The starting design was an 80-residue helical minibinder that laid its first two helices against a putative molybdopterin synthase from Archaea.

Target sequence: MIDVTEADFSIEDVVEKAKSEDVGAIVTFLGTVRNDGIKSMELEAYREAAISELERIRDEAIEKFHLKSVDIIHRVGSLSVGDNIVLIVCAAGHRKEAFEGCSYIIEELKVRSPIWKQEIKPDGYRWVGSD

Starting sequence: NEAKLKREMLLFVENIKTIMRKLLRVYRRQGYSFKEIEAKLQAVIIEKVNKYVKNPKLKKEAFERLDKFLKELIEEAKKQ

Folding the sequences together gives this model.
Amino acid sequence: MIDVTEADFSIEDVVEKAKSEDVGAIVTFLGTVRNDGIKSMELEAYREAAISELERIRDEAIEKFHLKSVDIIHRVGSLSVGDNIVLIVCAAGHRKEAFEGCSYIIEELKVRSPIWKQEIKPDGYRWVGSD
Amino acid sequence: NEAKLKREMLLFVENIKTIMRKLLRVYRRQGYSFKEIEAKLQAVIIEKVNKYVKNPKLKKEAFERLDKFLKELIEEAKKQ
């Protein structure tokens, strides 16, 4: 499943769906909002373009690392400290491929995804340098 | 103060440039012409500058910087 959405997600539900008889490892990355002196984070996306890019990153990771499945759910909207931002679930036959695939997806997401974030501090709005 | 606002506007401009590069890559892959891509990215500039830059002098400067960047970005992409 690839989605860019305001709705929160169930980590348990996504992980359970990734299980199958030929899957021996599932690696999960959960990104959350840290308290770096902020009240909240605003995330925006050009949804069609963001989904298109995430789908391509998924297909690349599956091919390169022989993954069985990949789920990527990225949130947008106003998020508070501690809120979920992004879930990546990589299922593979063995743990090496799952870890490597997950790492690839994380790095490509940062570079390629047209998803913006803006940190909201107690004294006003500000943009943080892009990742 | 005025120096702080200018610095924040410049950080905003660099953020917009990064997103424009990412969108260009996606739109080229989707088969849009450079004329269509330029129009789409110009719409991004207009929307984001109007939304996030309120000071009139800094707004004008943000538009100037981003319009120049867009022309350079499209020109460079045509050489590839």
């Amino acid at each position: 499943m690839i989605d860019v959405t305001e709705a929160d997600f169930s980590i348990e539900d996504v992980v359970e769906k990734a299980k199958s008889e030929d899957v021996g490892a599932i690696v999960t990355f959960l990104g959350t909002v840290r308290n770096d002196g902020i009240k909240s984070m605003e995330l925006e996306a050009y949804r069609e373009a963001a989904i298109s890019e995430l789908e391509r990153i998924r297909d690349e990771a599956i091919e390169k690392f022989h993954l069985k499945s990949v789920d990527i759910i990225h949130r947008v909207g106003s998020l508070s400290v501690g809120d979920n931002i992004v879930l990546i679930v990589c299922a593979a036959g063995h743990r090496k491929e799952a870890f490597e695939g997950c790492s690839y997806i994380i790095e490509e997401l940062k570079v390629r995804s047209p998803i913006w974030k803006q940190e909201i501090k107690p004294d006003g709005y500000r943009w943080v340098g892009s990742d | 103060n005025e120096a702080k606002l200018k610095r924040e506007m410049l950080l905003f401009v660099e953020n917009i440039k990064t997103i424009m590069r990412k969108l260009l890559r996606v739109y080229r892959r989707q088969g849009y012409s450079f004329k269509e891509i330029e129009a789409k990215l110009q719409a991004v500039i207009i929307e984001k500058v109007n939304k996030y830059v309120k000071n009139p002098k800094l707004k004008k400067e943000a538009f100037e910087r981003l319009d120049k960047f867009l022309k350079e970005l499209i020109e460079e992409a045509k050489k590839q």

Every contact and outcome here reflects how a structure prediction saw the interface, and none was measured in a lab.

Along binder helix 1, Phe12, Ile16, Ile19 and Leu23 covered a nonpolar patch formed by the target's Trp127, Trp116, Pro114 and Tyr46, while Val26 and Arg29 met a target helix around Glu53. Binder helix 2 also leaned on target Tyr46, and its Lys48 and Lys51 formed salt bridges with target Glu44. Each candidate was made from, and compared with, the best design so far, called the parent sequence. All edits were to the binder.

## Candidate 1: Ile19Tyr

Ile19, in helix 1, rested on the target's Pro114 and Trp116. With tyrosine there, predicted affinity rose, and the edit was kept. The ring retained both contacts and also reached target Tyr46 and Ile115, probably filling the patch more completely.

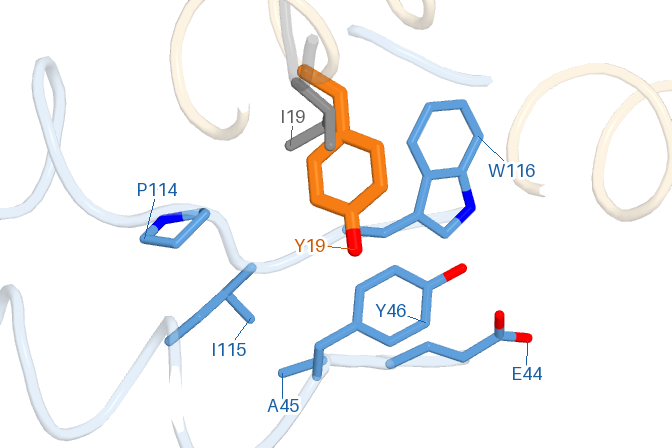
Ile19Tyr, with the old side chain in gray, the new one in orange and target residues, including Tyr46, Pro114, Ile115 and Trp116, in blue. Here and below, any dashes link polar atoms that lie close in one sampled model; the discussion ignores those that don't recur across predictions.

## Candidate 2: Arg29Asn

Arg29, late in helix 1, formed a salt bridge with target Glu53 but lay near the target's positive Arg56 and Arg112. Asparagine left predicted affinity about level and was not adopted. It still touched Arg56, and relief from repulsion may have offset the lost bridge.

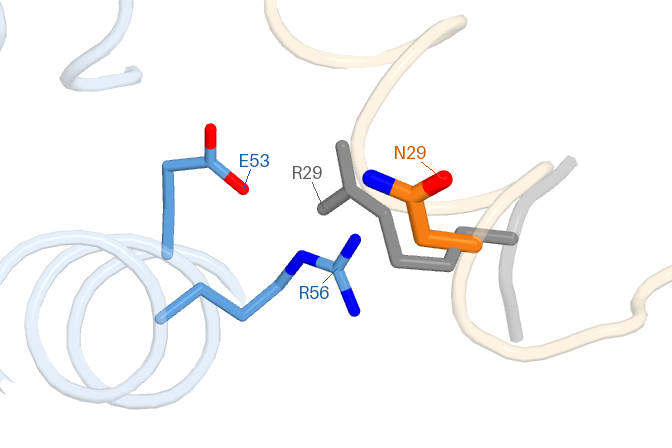
Arg29Asn beside target Glu53 and Arg56.

## Candidate 3: Arg29Val and Val44Ile

Valine replaced Arg29, the partner of target Glu53, and isoleucine replaced Val44, which met target Tyr46 from helix 2. Predicted affinity fell sharply. Val29 touched only target Arg56, and Ile44 stayed on Tyr46. The contacts did not explain so large a fall, and neither edit was tested alone.

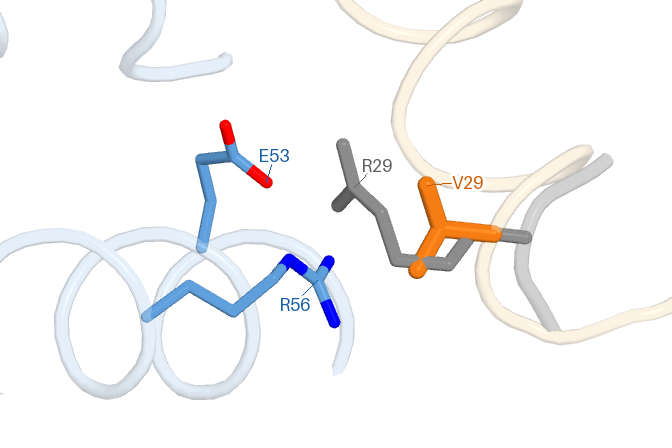
Arg29Val with target Glu53 and Arg56.

## Candidate 4: Asn15Ser

Asn15, in helix 1, lay against target Trp116, Val128 and Gly129 and hydrogen-bonded to the Val128 backbone. Predicted affinity held steady with serine. The shorter side chain traded those contacts for a hydrogen bond to Trp116, which may have compensated.

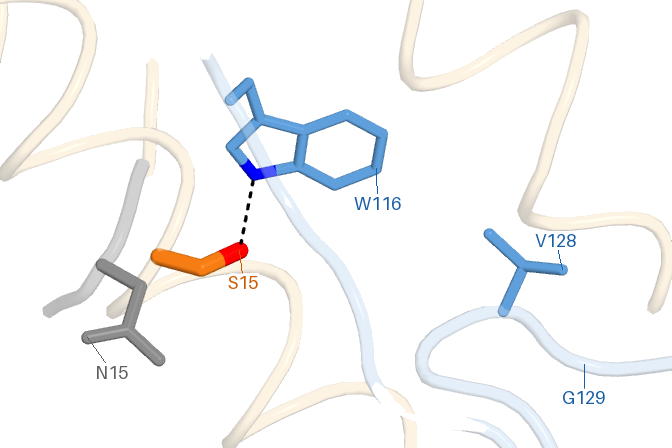
Asn15Ser near target Trp116, Val128 and Gly129.

## Candidate 5: Leu11Arg

Leu11, in helix 1, had no lasting contact with the target in the parent sequence. Arginine made little difference to predicted affinity. It found no stable partner either, which probably explains why the added charge was tolerated.

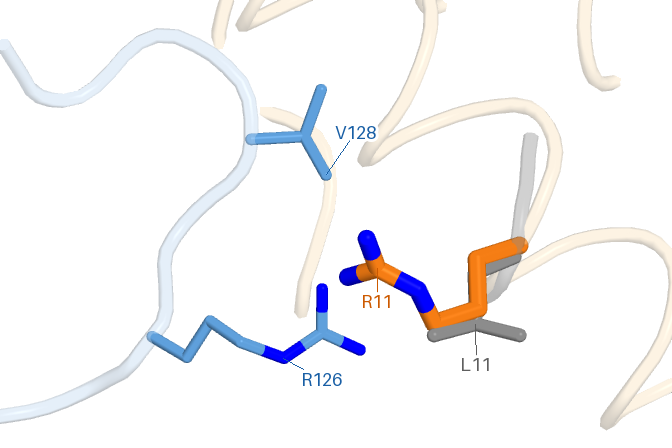
Leu11Arg with target Arg126 and Val128.

## Candidate 6: Leu23Gln

Leu23, in helix 1, nestled against target Tyr46 and Pro114. Glutamine brought a steep fall in predicted affinity. The binder could no longer be placed reliably, so its new contacts were unknown. A polar amide was probably a poor match for these largely nonpolar rings.

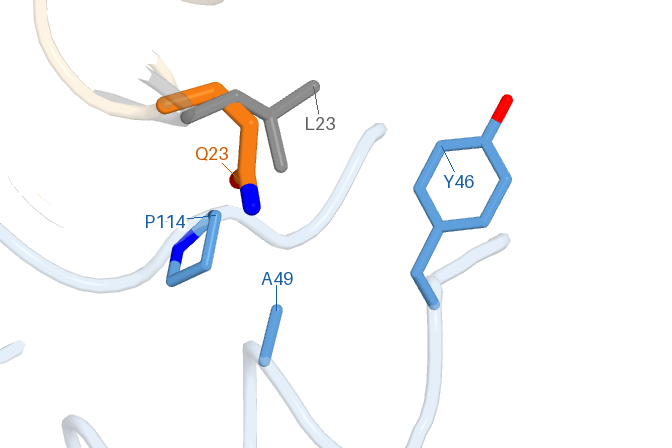
Leu23Gln, overlaid on the parent sequence's pose, with target Tyr46, Ala49 and Pro114.

## Candidate 7: Ile16Ala

Ile16 pressed on target Trp116 from helix 1. Predicted affinity rose when it was cut back to alanine, and the edit joined Ile19Tyr in the parent sequence. Ala16 still touched Trp116, and binder Tyr52 now packed against target Glu44. Alanine favors helices, and its small size may also have eased the fit around the tryptophan.

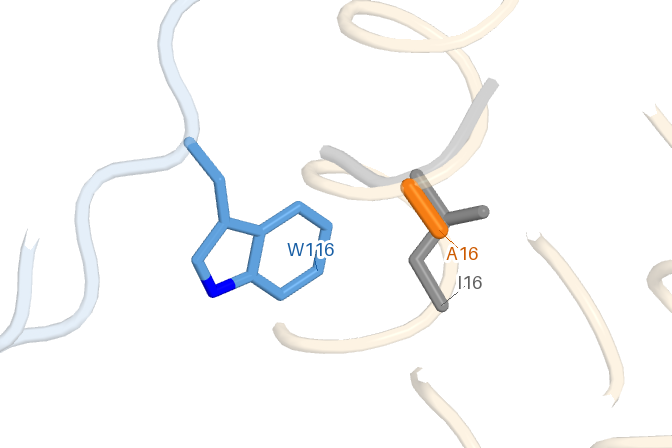
Ile16Ala against target Trp116.

## Candidate 8: Leu58Tyr

Leu58 sat in helix 3, without a consistent target contact. Swapping in tyrosine hardly moved predicted affinity. The ring gained no steady contact, suggesting that this position lay outside the working interface.

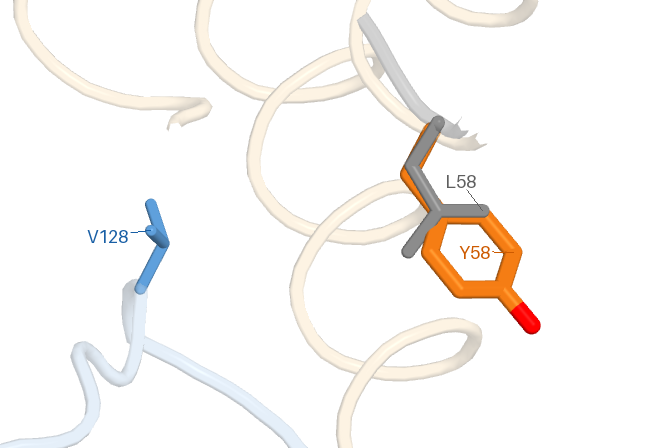
Leu58Tyr with target Val128.

## Candidate 9: Glu8Ile and Tyr19Phe

In helix 1, Glu8 touched target Trp127, while Tyr19 covered target Tyr46, Pro114, Ile115 and Trp116. With isoleucine and phenylalanine in their places, predicted affinity was essentially unchanged. Both new residues kept those contacts, suggesting that the ring at position 19 mattered more than its hydroxyl.

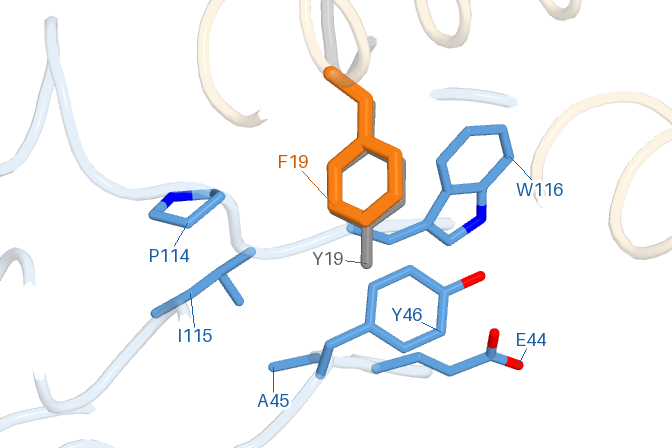
Tyr19Phe among target Tyr46, Pro114, Ile115 and Trp116.

## Candidate 10: Val26Ile and Glu47Met

Val26, in helix 1, lay on target Ala49 and Glu53. Glu47, in helix 2, hydrogen-bonded to target Tyr46, close to the like charge of target Glu44. Predicted affinity fell far below that of the parent sequence. Ile26 additionally reached target Pro114, but Met47 only grazed Tyr46, and binder Tyr19 lost contact with that ring. A looser hold on Tyr46 may have been the cause, though the edits were not separated.

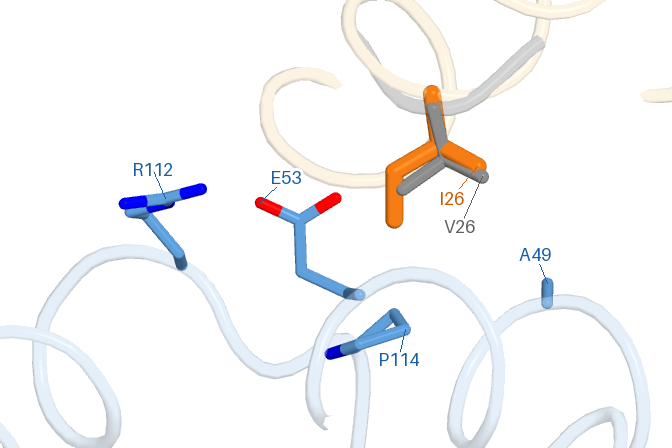
Val26Ile with target Ala49, Glu53, Arg112 and Pro114.

## Candidate 11: Leu11Met and Val53Trp

Binder Leu11 by now touched target Trp127, and Val53, in a binder loop, met target Val128. The pair of edits produced no clear change in predicted affinity. Met11 stayed on Trp127, and Trp53 extended to target Gly129. Extra bulk against this target loop apparently added little.

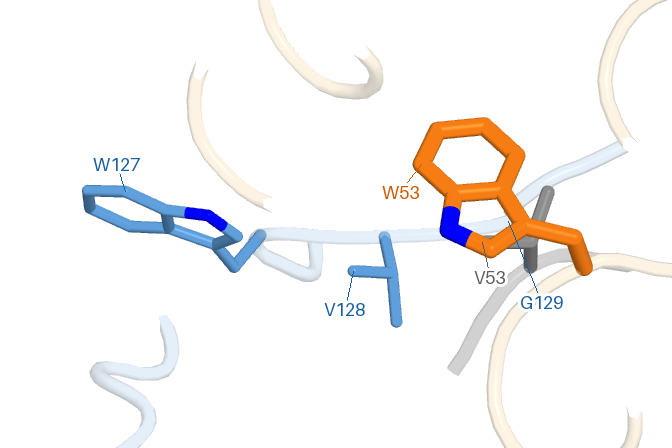
Val53Trp near target Trp127, Val128 and Gly129.

## Candidate 12: Lys4Tyr

Lys4, early in helix 1, only brushed target Asp123 and Tyr125. Predicted affinity stayed much the same with tyrosine, which made no persistent contact. Probably little had been at stake at this edge of the interface.

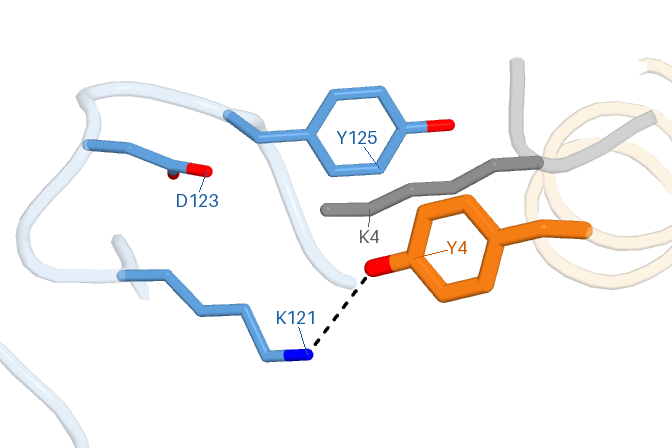
Lys4Tyr with target Lys121, Asp123 and Tyr125.

## Candidate 13: Arg29Asn and Gln30Met

Binder Arg29 still paired with target Glu53 amid positive charges, while its neighbor Gln30 just reached target Ser52. Predicted affinity rose with asparagine and methionine, and both were carried forward. Asn29 rested on target Arg56, and Met30 lay along target Glu48 and Ser52. Binder Tyr27 also met target Ala49, and binder Tyr19 and Tyr32 gained hydrogen bonds to the target's Pro114 backbone and Glu48, respectively. Since Arg29Asn alone had been neutral earlier, methionine's packing probably helped, perhaps jointly with the asparagine.

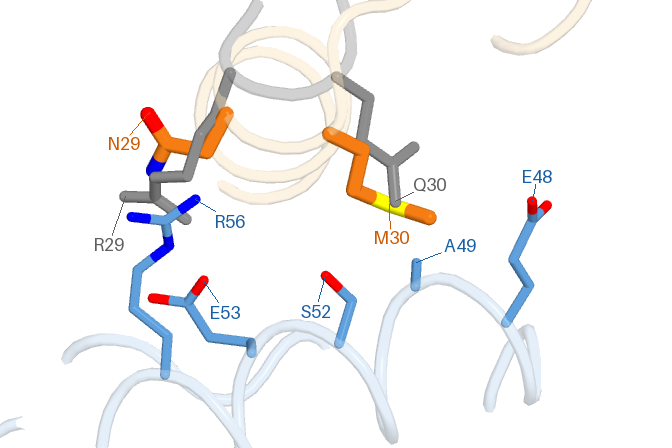
Arg29Asn and Gln30Met along target Glu48, Ala49, Ser52, Glu53 and Arg56.

## Candidate 14: Phe12Leu and Val26Ile

In helix 1, Phe12 now leaned on target Trp116, and Val26 on target Ala49 and Glu53. These edits left predicted affinity about where it was. Leu12 kept the tryptophan contact, and Ile26 reached target Pro114 as binder Leu23 lost it, possibly an even trade. The tolerance of Ile26 here pointed toward Glu47Met as the likelier problem in candidate 10.

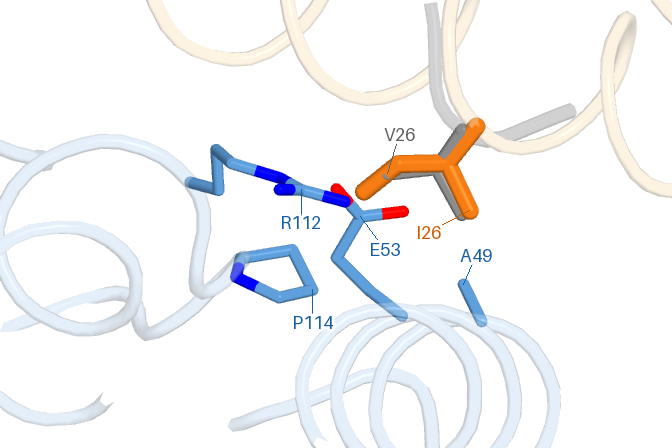
Val26Ile beside target Ala49, Glu53 and Pro114.

## Candidate 15: Glu47Arg and Lys51Leu

In helix 2, Glu47 lay against target Tyr46 and hydrogen-bonded to it, while Lys51 formed a salt bridge with target Glu44. Replacing both made predicted affinity fall. Arg47 bridged to Glu44 but left Tyr46, and Leu51 had no regular partner. The new bridge apparently could not repay those losses, although neither edit could be blamed alone.

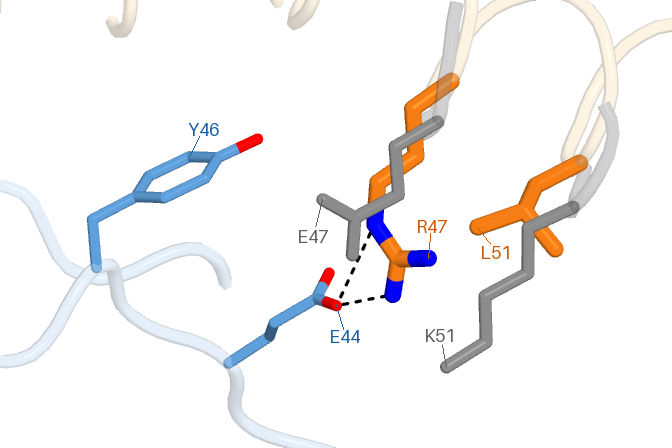
Glu47Arg and Lys51Leu with target Glu44 and Tyr46.

## Candidate 16: Val26Asn

Val26, seated on target Ala49 and Glu53, was exchanged for the similarly sized but polar asparagine. The fall in predicted affinity was large. Asn26 kept Glu53 but lost Ala49, suggesting that this spot needed a nonpolar surface against the alanine's methyl group.

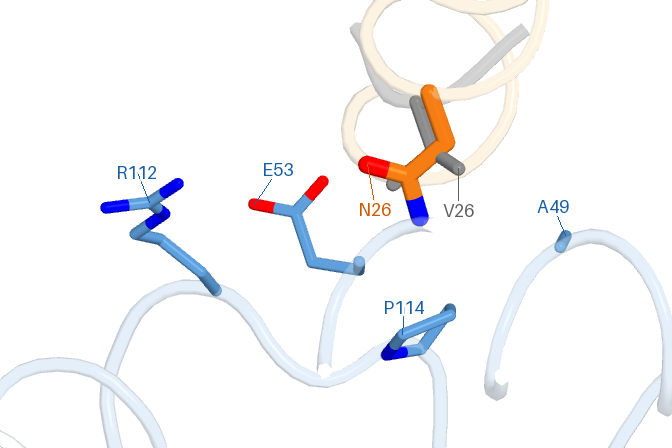
Val26Asn with target Ala49, Glu53, Arg112 and Pro114.

## Candidate 17: Asn15Phe and Val26Ile

Binder Asn15 touched target Val128 and bonded to its backbone, while binder Val26 held target Ala49 and Glu53. Predicted affinity roughly matched that of the parent sequence. Phe15 spread over target Trp116, Trp127, Val128 and Gly129, and Ile26 again took over target Pro114 from binder Leu23. Wider packing may simply have balanced the lost hydrogen bond.

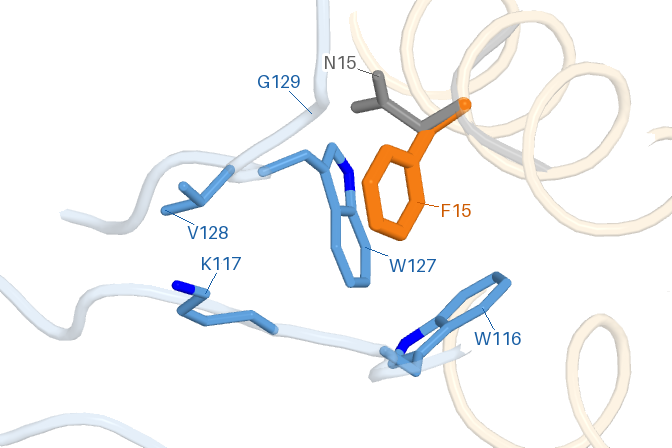
Asn15Phe among target Trp116, Trp127, Val128 and Gly129.

## Candidate 18: Glu8Arg

Glu8, in helix 1, no longer had a stable target contact. Reversing its charge had no appreciable effect on predicted affinity. Arg8 reached target Tyr125, a contact probably too peripheral to matter.

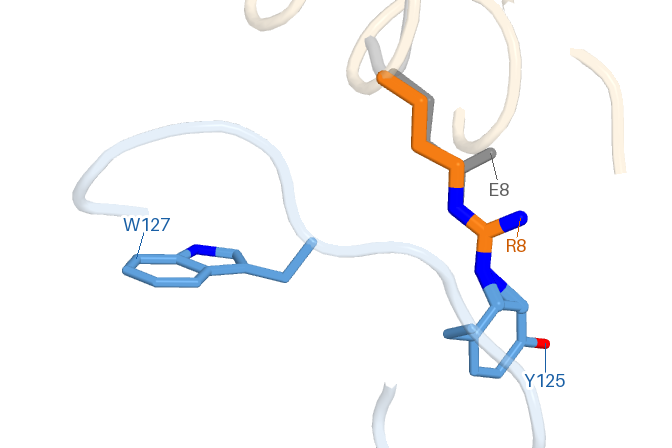
Glu8Arg near target Tyr125 and Trp127.

## Candidate 19: Tyr52His

Tyr52, at the end of helix 2, hydrogen-bonded to target Glu44 and Gln118 and rested against Trp116 and Gln118. With histidine, predicted affinity remained about level. His52 gave up Glu44 but bonded to Trp116 and Gln118, so a smaller polar ring seemed able to do similar work.

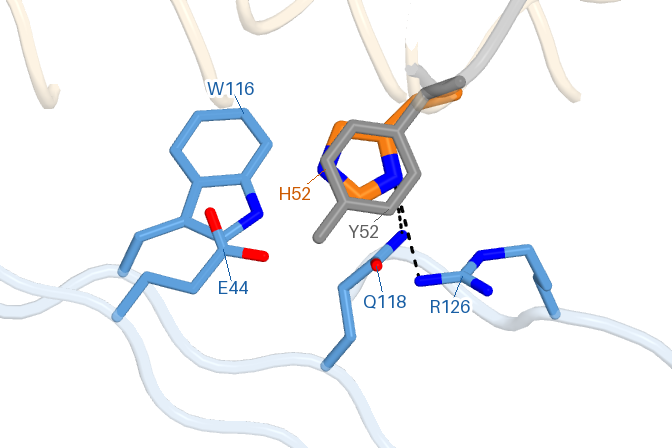
Tyr52His with target Glu44, Trp116 and Gln118.

## The final design

Candidate 13 was the best overall, carrying Ile16Ala, Ile19Tyr, Arg29Asn and Gln30Met. Its predicted affinity stood far above that of the start, and its interface was modelled with confidence.

Final sequence: NEAKLKREMLLFVENAKTYMRKLLRVYRNMGYSFKEIEAKLQAVIIEKVNKYVKNPKLKKEAFERLDKFLKELIEEAKKQ

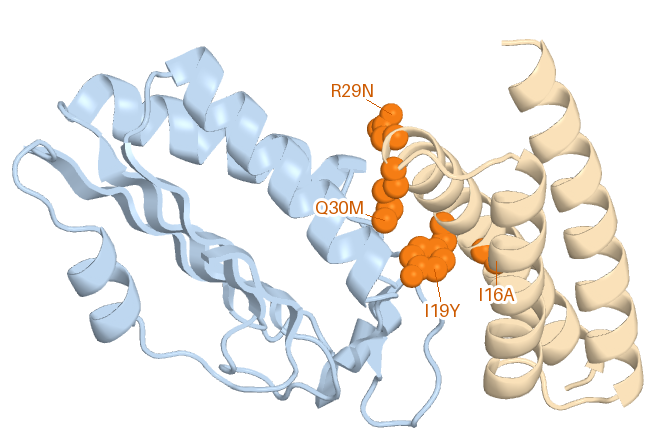
The final complex, with the target in pale blue, the binder in pale orange and side chains that differ from the start as orange spheres.

## What the target wants from a binder

The predictions favored a largely nonpolar helix 1 face over target Tyr46, Ala49, Pro114 and Trp116. On the binder, that meant alanine at 16, an aromatic ring at 19, leucine at 23 and valine, or possibly isoleucine, at 26. Methionine at 30, alongside asparagine at 29, extended the packing to target Glu48 and Ser52. On helix 2, the favored arrangement had glutamate at 47 bonding to target Tyr46, lysines at 48 and 51 facing target Glu44, and a hydrogen-bonding ring at 52. Binder positions 4, 8, 11, 12, 15, 53 and 58 tolerated the edits tried without gain.

The predictions argued most directly against polar amides at binder positions 23 and 26. They also disfavored both edit pairs that removed Glu47, and Arg29Val combined with Val44Ile.